Minibinder variants against methylated DNA-protein cysteine methyltransferase

The target was methylated DNA-protein cysteine methyltransferase from Bacillota.

Target sequence: MLQNKKDMPKVQVITDKRSIEKYGGERMYFAPPVDYDRVMKAVPLGKVITTGQIRDAFAKANHADFTDPITAGIFVSIAAWASEQRNDDKTPYWRTLKADGELNPKYPGGVGKQKQKLEAEGHTIIQRGRSNVRYYVQNYQDSLYPL

Starting binder sequence: SIEIIEIDYPDDGDPGRHVFRMITRRTGNRITIRIEVFLVDPDTGERRLIQIITFENGRWSLREF

Predicted complex (target, then binder):
């Protein structure tokens, strides 16, 4: 009953064959929310990053083949919502995008708020899709912040 | 109070979907968070618990299955 596992995570060697093939190796990194928040805080006005960039930076820095995408998505969202509950020490989470520069509907205020914030910083937001419309930063790669 | 939030996981183009069940318990100024992560079988809809993520006493921890 007592769970005494306190370490936020280090590199794990996985055995799932599908994941090994998909991500190119067996060494998977896990990082806590505070590490995602720290990276997200560093993105300056007018720049953007993707969750994939954070994952790649963590994997490289920790000698892993990849960073767990499951916890990456959760912890980016947690950092965003935690920022909204603070009056200071804000995290500019709207500058962290999904793959291909897609806006994240899980952030506080949804896509509408993120769009507004990004436009105020000089980005152009485009729509894609017909029945399932998604929003993207146009030419987001021109505004990527290096990690 | 207990708040349950189900979050769609950002996908990498894999039909395997993850579903998260987050349970936040607030007692005075102390907050605990438990996140149950399930892998959903795309054919049957069955959920398999694969991770439990816990925030307690200011620390995050992870258990895998």
């Amino acid at each position: 009953m007592l769970q005494n596992k306190k370490d936020m995570p280090k590199v794990q060697v996985i055995t799932d064959k599908r994941s090994i093939e998909k991500y190119g190796g067996e060494r998977m990194y896990f990082a806590p929310p505070v590490d995602y928040d720290r990276v997200m805080k560093a993105v300056p006005l007018g720049k953007v990053i993707t969750t994939g960039q954070i994952r790649d930076a963590f994997a490289k820095a920790n000698h892993a083949d990849f960073t767990d995408p499951i916890t990456a998505g959760i912890f980016v969202s947690i950092a965003a919502w935690a920022s909204e509950q603070r009056n200071d020490d804000k995290t500019p989470y709207w500058r962290t995008l999904k793959a291909d520069g897609e806006l994240n509907p899980k952030y506080p205020g949804g896509v509408g708020k993120q769009k507004q914030k990004l436009e105020a910083e000089g980005h152009t937001i485009i729509q894609r899709g017909r029945s399932n419309v998604r929003y993207y930063v146009q030419n987001y790669q021109d505004s990527l912040y290096p990690l | 109070s207990i708040e349950i939030i189900e979050i769609d996981y950002p996908d990498d183009g894999d039909p395997g979907r993850h579903v998260f069940r987050m349970i936040t318990r607030r007692t005075g100024n102390r907050i605990t968070i438990r996140i149950e992560v399930f892998l959903v079988d795309p054919d049957t809809g069955e959920r398999r618990l694969i991770q439990i993520i816990t925030f307690e006493n200011g620390r995050w921890s992870l258990r895998e299955f």

All structures and effects on binding were computed rather than measured, and may be mistaken.

Step 1. With D12L, R59W and S61R applied, predicted binding stayed about level with the starting design, which remained the reference. The binder's loop residue Asp12 had only grazed the target, whereas Leu12 made a backbone hydrogen bond to target Lys22 and rested against Pro69. On binder strand 5, Trp59 reached target Lys6 and Asp7, while Arg61 lost the serine's contact with target Lys5. The pose shifted and binder Tyr9 lost its packing, so gains and losses may have cancelled.

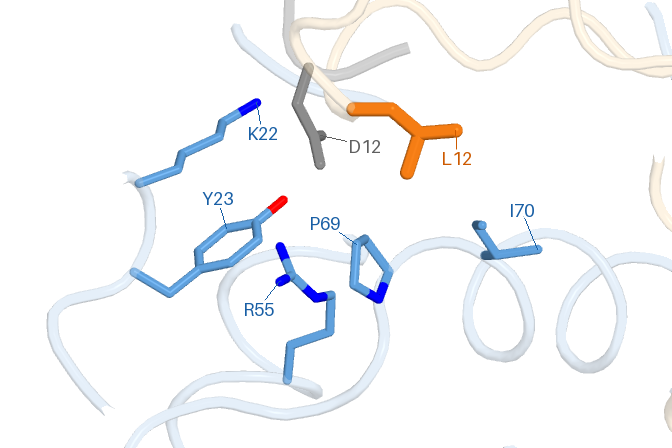
D12L is shown with the old side chain in gray, the new one in orange, and target Lys22, Tyr23, Arg55, Pro69 and Ile70 in blue. Dashes in these pictures mark polar contacts in a single prediction; the text goes by what most predictions agree on, which may be fewer bonds.

Step 2. The bottom line on D8M was essentially unchanged predicted binding, and the reference stood. Asp8, on binder strand 1, had lain against target Lys106, but methionine found no lasting partner. Elsewhere, binder Asp12 gained a salt bridge to target Arg134, and binder Tyr9 again lost its packing.

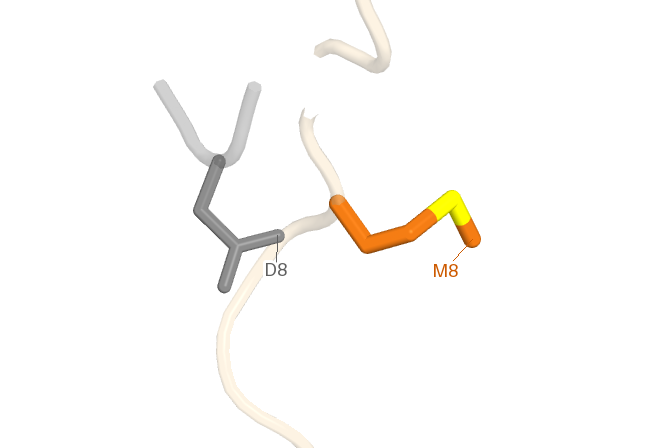
D8M is shown with the old binder laid onto the new pose and no target residue close enough to draw.

Step 3. Taken on its own, I53E was predicted to disfavor binding and was dropped. Ile53, on binder strand 4, had sat against target Thr71 and Phe75. The variant could not be placed reliably, so its contacts were unknown, but burying a carboxylate beside an aromatic ring would plausibly be costly.

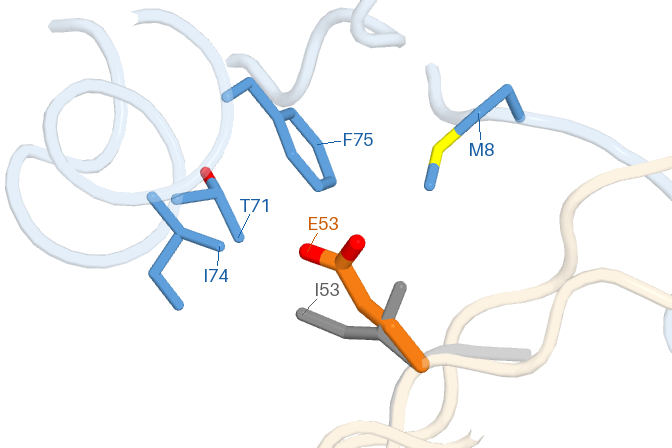
I53E is laid onto the earlier pose, beside target Met8, Thr71, Ile74 and Phe75.

Step 4. Binding was modelled for D8E, Y9F and D14S, which together neither helped nor hurt appreciably and were not kept. Lacking the hydroxyl, binder Phe9 lost hydrogen bonding to the backbone of target Pro69 and Ile70 and lay against Trp81 instead. Binder Glu8 let go of target Lys106, and Ser14 in the binder loop gave up the salt bridges to target Arg18 and Lys22. New packing between binder Met22 and target Ile78 may have partly compensated.

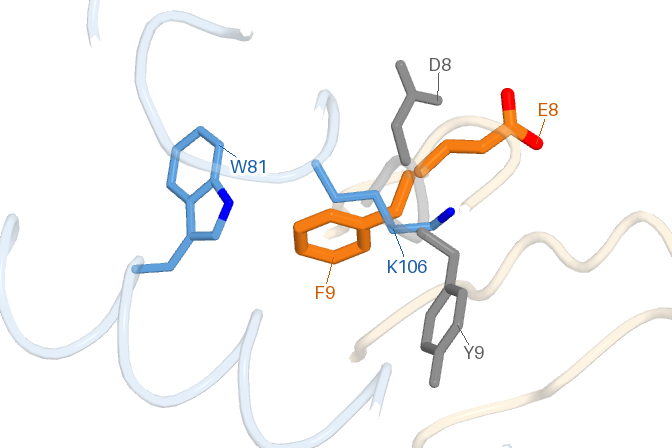
Y9F and D8E appear with target Trp81 and Lys106, the old binder laid onto the new pose.

Step 5. Versus the reference, the variant with I7Y, P10D and D11F was predicted to bind far better, and it became the new reference. In the binder loop, Asp11 had lacked a steady partner, whereas Phe11 covered target Ile70, Gly73 and Ile74, a nonpolar helical patch suited to a flat ring. Binder Asp10 traded the proline's contact with Gly73 for a backbone hydrogen bond to target Lys98 and a salt bridge with Arg134. Binder Tyr7 only brushed target Lys106. The loop replacements seemed the likelier contributors, although none of the three was tested alone.

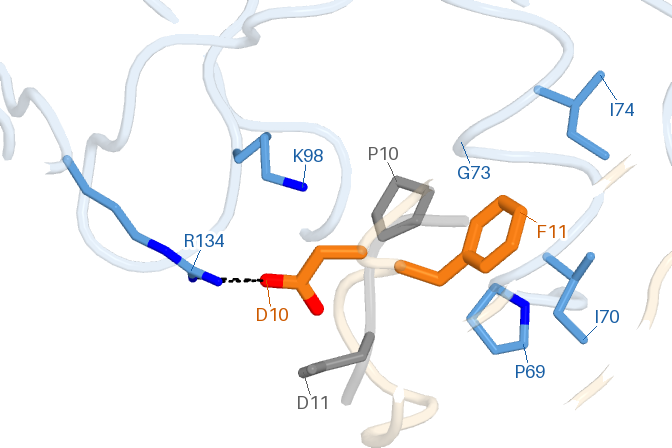
P10D and D11F appear with target Pro69, Ile70, Gly73, Ile74, Lys98 and Arg134.

Step 6. With D8P, F11W and N57S applied, expected binding was reduced, and the reference stood. Proline has no amide hydrogen, and binder Pro8 lost the backbone hydrogen bond to target Lys106. Binder Trp11 lay on target Pro69 rather than the phenylalanine's patch, perhaps because it was too large. Binder loop position 57 had no steady contact either way.

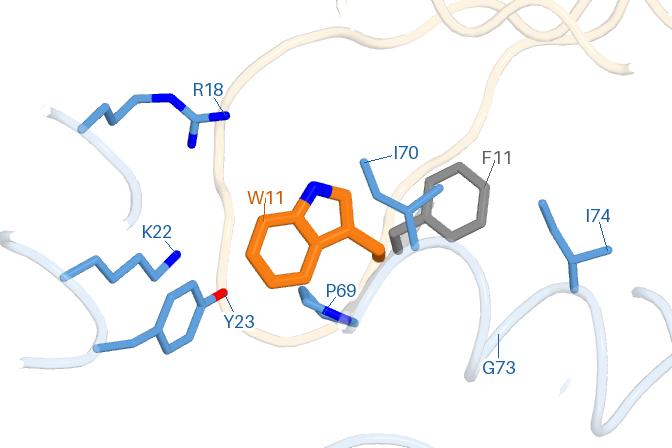
F11W appears with nearby target residues, including Pro69, Ile70, Gly73 and Ile74.

Step 7. The verdict on E64R was improved predicted binding, and it was carried forward. Glu64, on binder strand 5, had simply leaned on target Met28. Arginine kept that contact and added salt bridges with target Asp16 and Asp68 and a hydrogen bond to Ser19. A positive charge probably suited this acidic site better than a negative one.

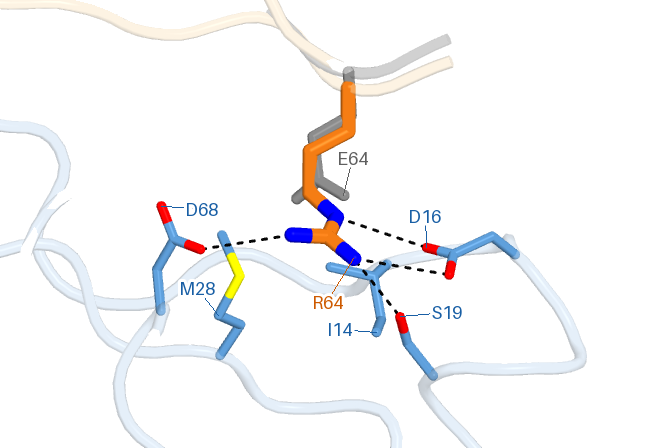
E64R appears with target Ile14, Asp16, Ser19, Met28 and Asp68.

Step 8. By itself, L62H appeared binding-neutral in the prediction and was not kept. Leu62, on binder strand 5, had touched target Met28 and Phe30. Histidine retained Phe30 and exchanged Met28 for a hydrogen bond to target Gln12, apparently an even trade.

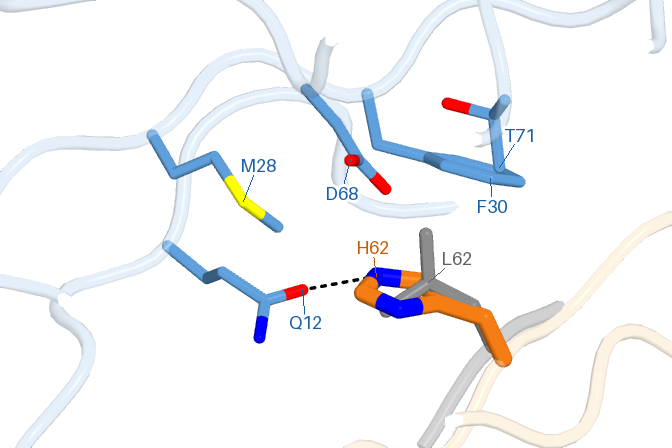
L62H appears with target Gln12, Met28, Phe30, Asp68 and Thr71.

Step 9. Binding was computed for Y9F, D12E and F55W, which together hurt it greatly and were discarded. Binder Tyr9 had by now formed hydrogen bonds with target Lys98 and Asn104, which phenylalanine could not make. Binder Glu12 lost the aspartate's hydrogen bond to the backbone of target Ala99, and Trp55 on binder strand 4 lost contact with target Met1. Y9F had been tolerated in step 4, so the hydroxyl may have mattered more with its new partners, or the other replacements may have caused the drop.

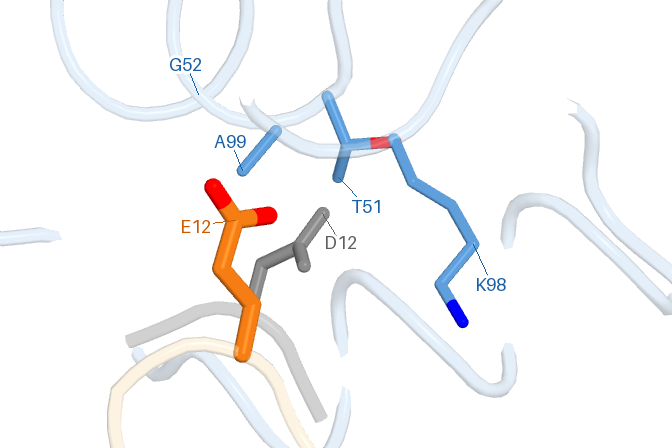
D12E appears with target Thr51, Gly52, Lys98 and Ala99.

Step 10. Against the reference, I31V was predicted to bind about equally well and was not adopted. Neither side chain at this position on binder strand 3 made steady contact with the target, consistent with the small effect.

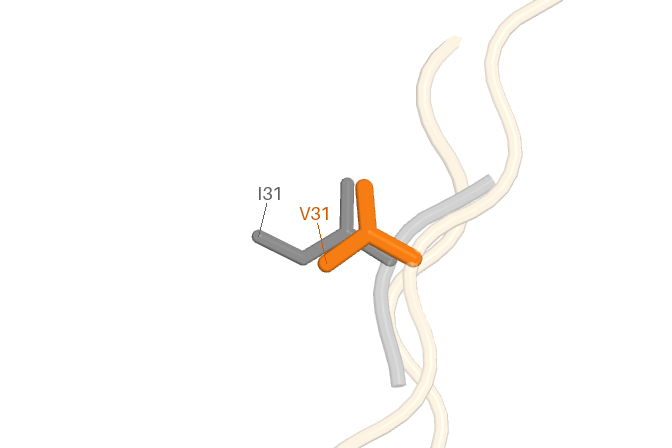
I31V is shown with no target residue near enough to draw.

Step 11. With Y7W in place, modelled binding was reduced, so tyrosine stayed. Both rings, on binder strand 1, lay against target Lys106, and the contacts did not explain the difference.

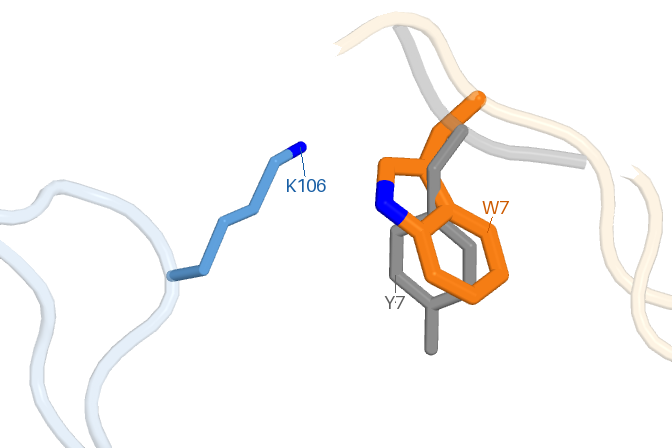
Y7W appears with target Lys106.

Step 12. The result for F20V was greatly improved predicted binding, and the variant became the reference. Phe20, on binder strand 2, had touched target Ile70 and Ile74 in the starting design but no longer did so steadily, and valine only skimmed Ile74. Elsewhere, binder Asp12 gained a salt bridge to target Lys98, while binder Asp8 and Arg59 lost contacts. Removing a bulky ring may have let the loop settle, but the contacts did not account for so large a gain.

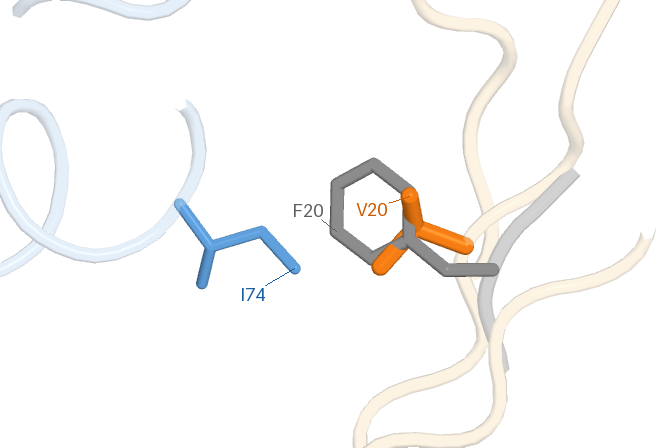
F20V appears with target Ile74.

Step 13. Taken together, Y9N, F11L and R64Y were predicted to disfavor binding strongly and were dropped. The shorter binder Asn9 lost the hydrogen bonds to target Lys98 and Asn104. Binder Leu11 touched target Pro69 and Ile70 but no longer Gly73 or Ile74. Binder Tyr64 still hydrogen-bonded to target Ser19 but, being uncharged, lost the salt bridges. Three parts of the interface changed at once, so their shares of the loss could not be separated.

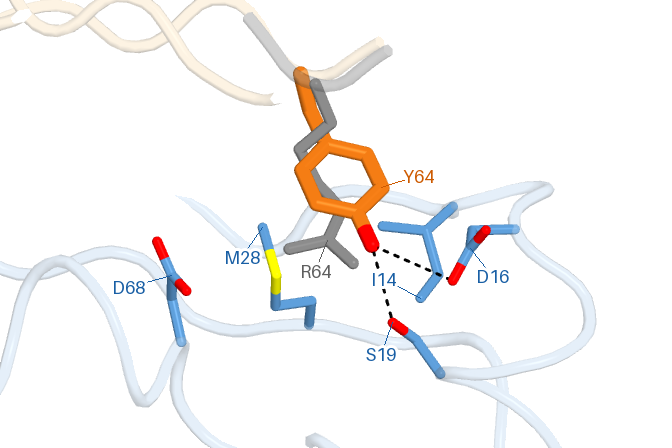
R64Y appears with target Ile14, Asp16, Ser19, Met28 and Asp68.

Step 14. Binding was modelled for W60K, which hurt it severely and was rejected. Trp60, on binder strand 5, had nestled among target Phe30, Pro33, Phe75 and Ile78. With lysine, the binder took a different pose, in which the new side chain formed a salt bridge with target Asp68. The large ring had probably anchored the binder in that hydrophobic pocket.

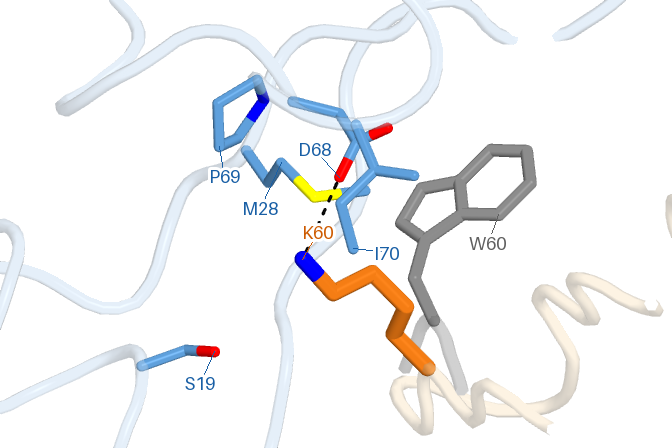
W60K appears with target Ser19, Met28, Asp68, Pro69 and Ile70, the old binder laid onto the new pose.

Step 15. Compared with the reference, F55V was expected to bind worse and was not kept. Phe55, on binder strand 4, had made only glancing contact with target Gln3, and valine made no steady contact. So small a change did not explain the result, though the ring may have supported the binder's own fold.

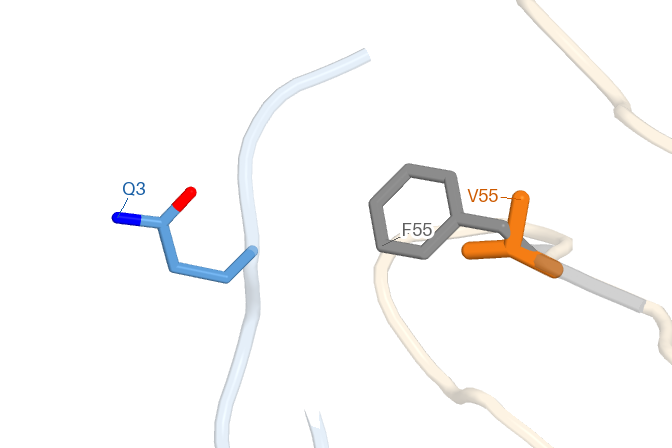
F55V appears with target Gln3.

Step 16. With S61Y applied, predicted binding was roughly maintained, and the reference stood. Ser61, on binder strand 5, had brushed target Met8 and Phe30, and tyrosine merely brushed Phe30, suggesting a peripheral position with little to gain from extra bulk.

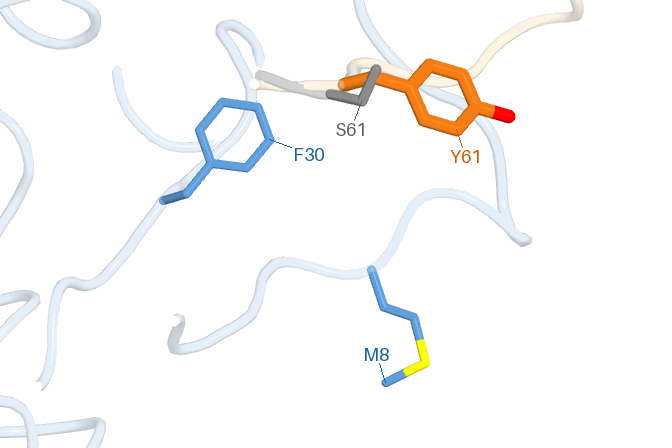
S61Y appears with target Met8 and Phe30.

The best design overall came from step 12. It carried I7Y, P10D, D11F, F20V and E64R, had a confidently modelled interface, and was predicted to bind far better than the start.

Final binder sequence: SIEIIEYDYDFDGDPGRHVVRMITRRTGNRITIRIEVFLVDPDTGERRLIQIITFENGRWSLRRF

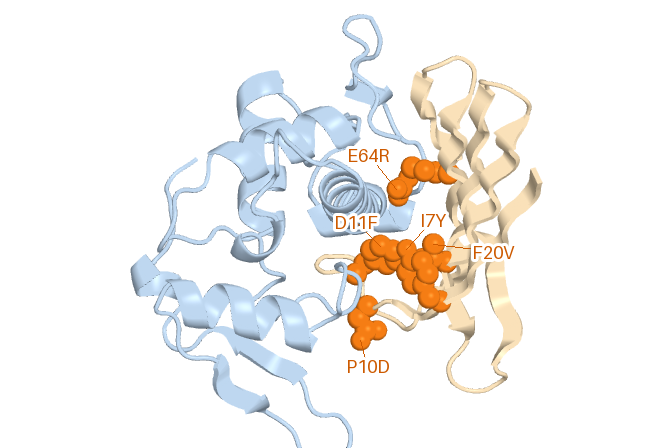
The whole final complex is shown with the target in pale blue, the binder in pale orange, and side chains that differ from the start as orange spheres.

For this target, the predictions favored a hydrophobic center with well-matched polar groups around it. In the center, binder Trp60 occupied the pocket formed by target Phe30, Pro33, Phe75 and Ile78, with a nonpolar residue at binder position 53 beside it. Binder Phe11, Ile35 and Val37 covered the target helix around Ile70 and Ile74.

Around that center, the predictions favored a positive Arg64 on the binder, facing target Asp16 and Asp68. Binder Asp10 and Asp12 paired with target Arg134 and Lys98, and binder Tyr9 hydrogen-bonded to target Lys98 and Asn104, although positions 9 to 12 were only ever changed in groups. The binder also fared better with a small valine at position 20, tyrosine at 7 and phenylalanine at 55, while positions 31, 61 and 62 tolerated the replacements tried.

The predictions argued against glutamate at binder position 53, lysine at 60, a negative charge at 64, tryptophan at 7, phenylalanine at 20 and valine at 55, and against combinations that disturbed Tyr9 or Phe11 once both were in place.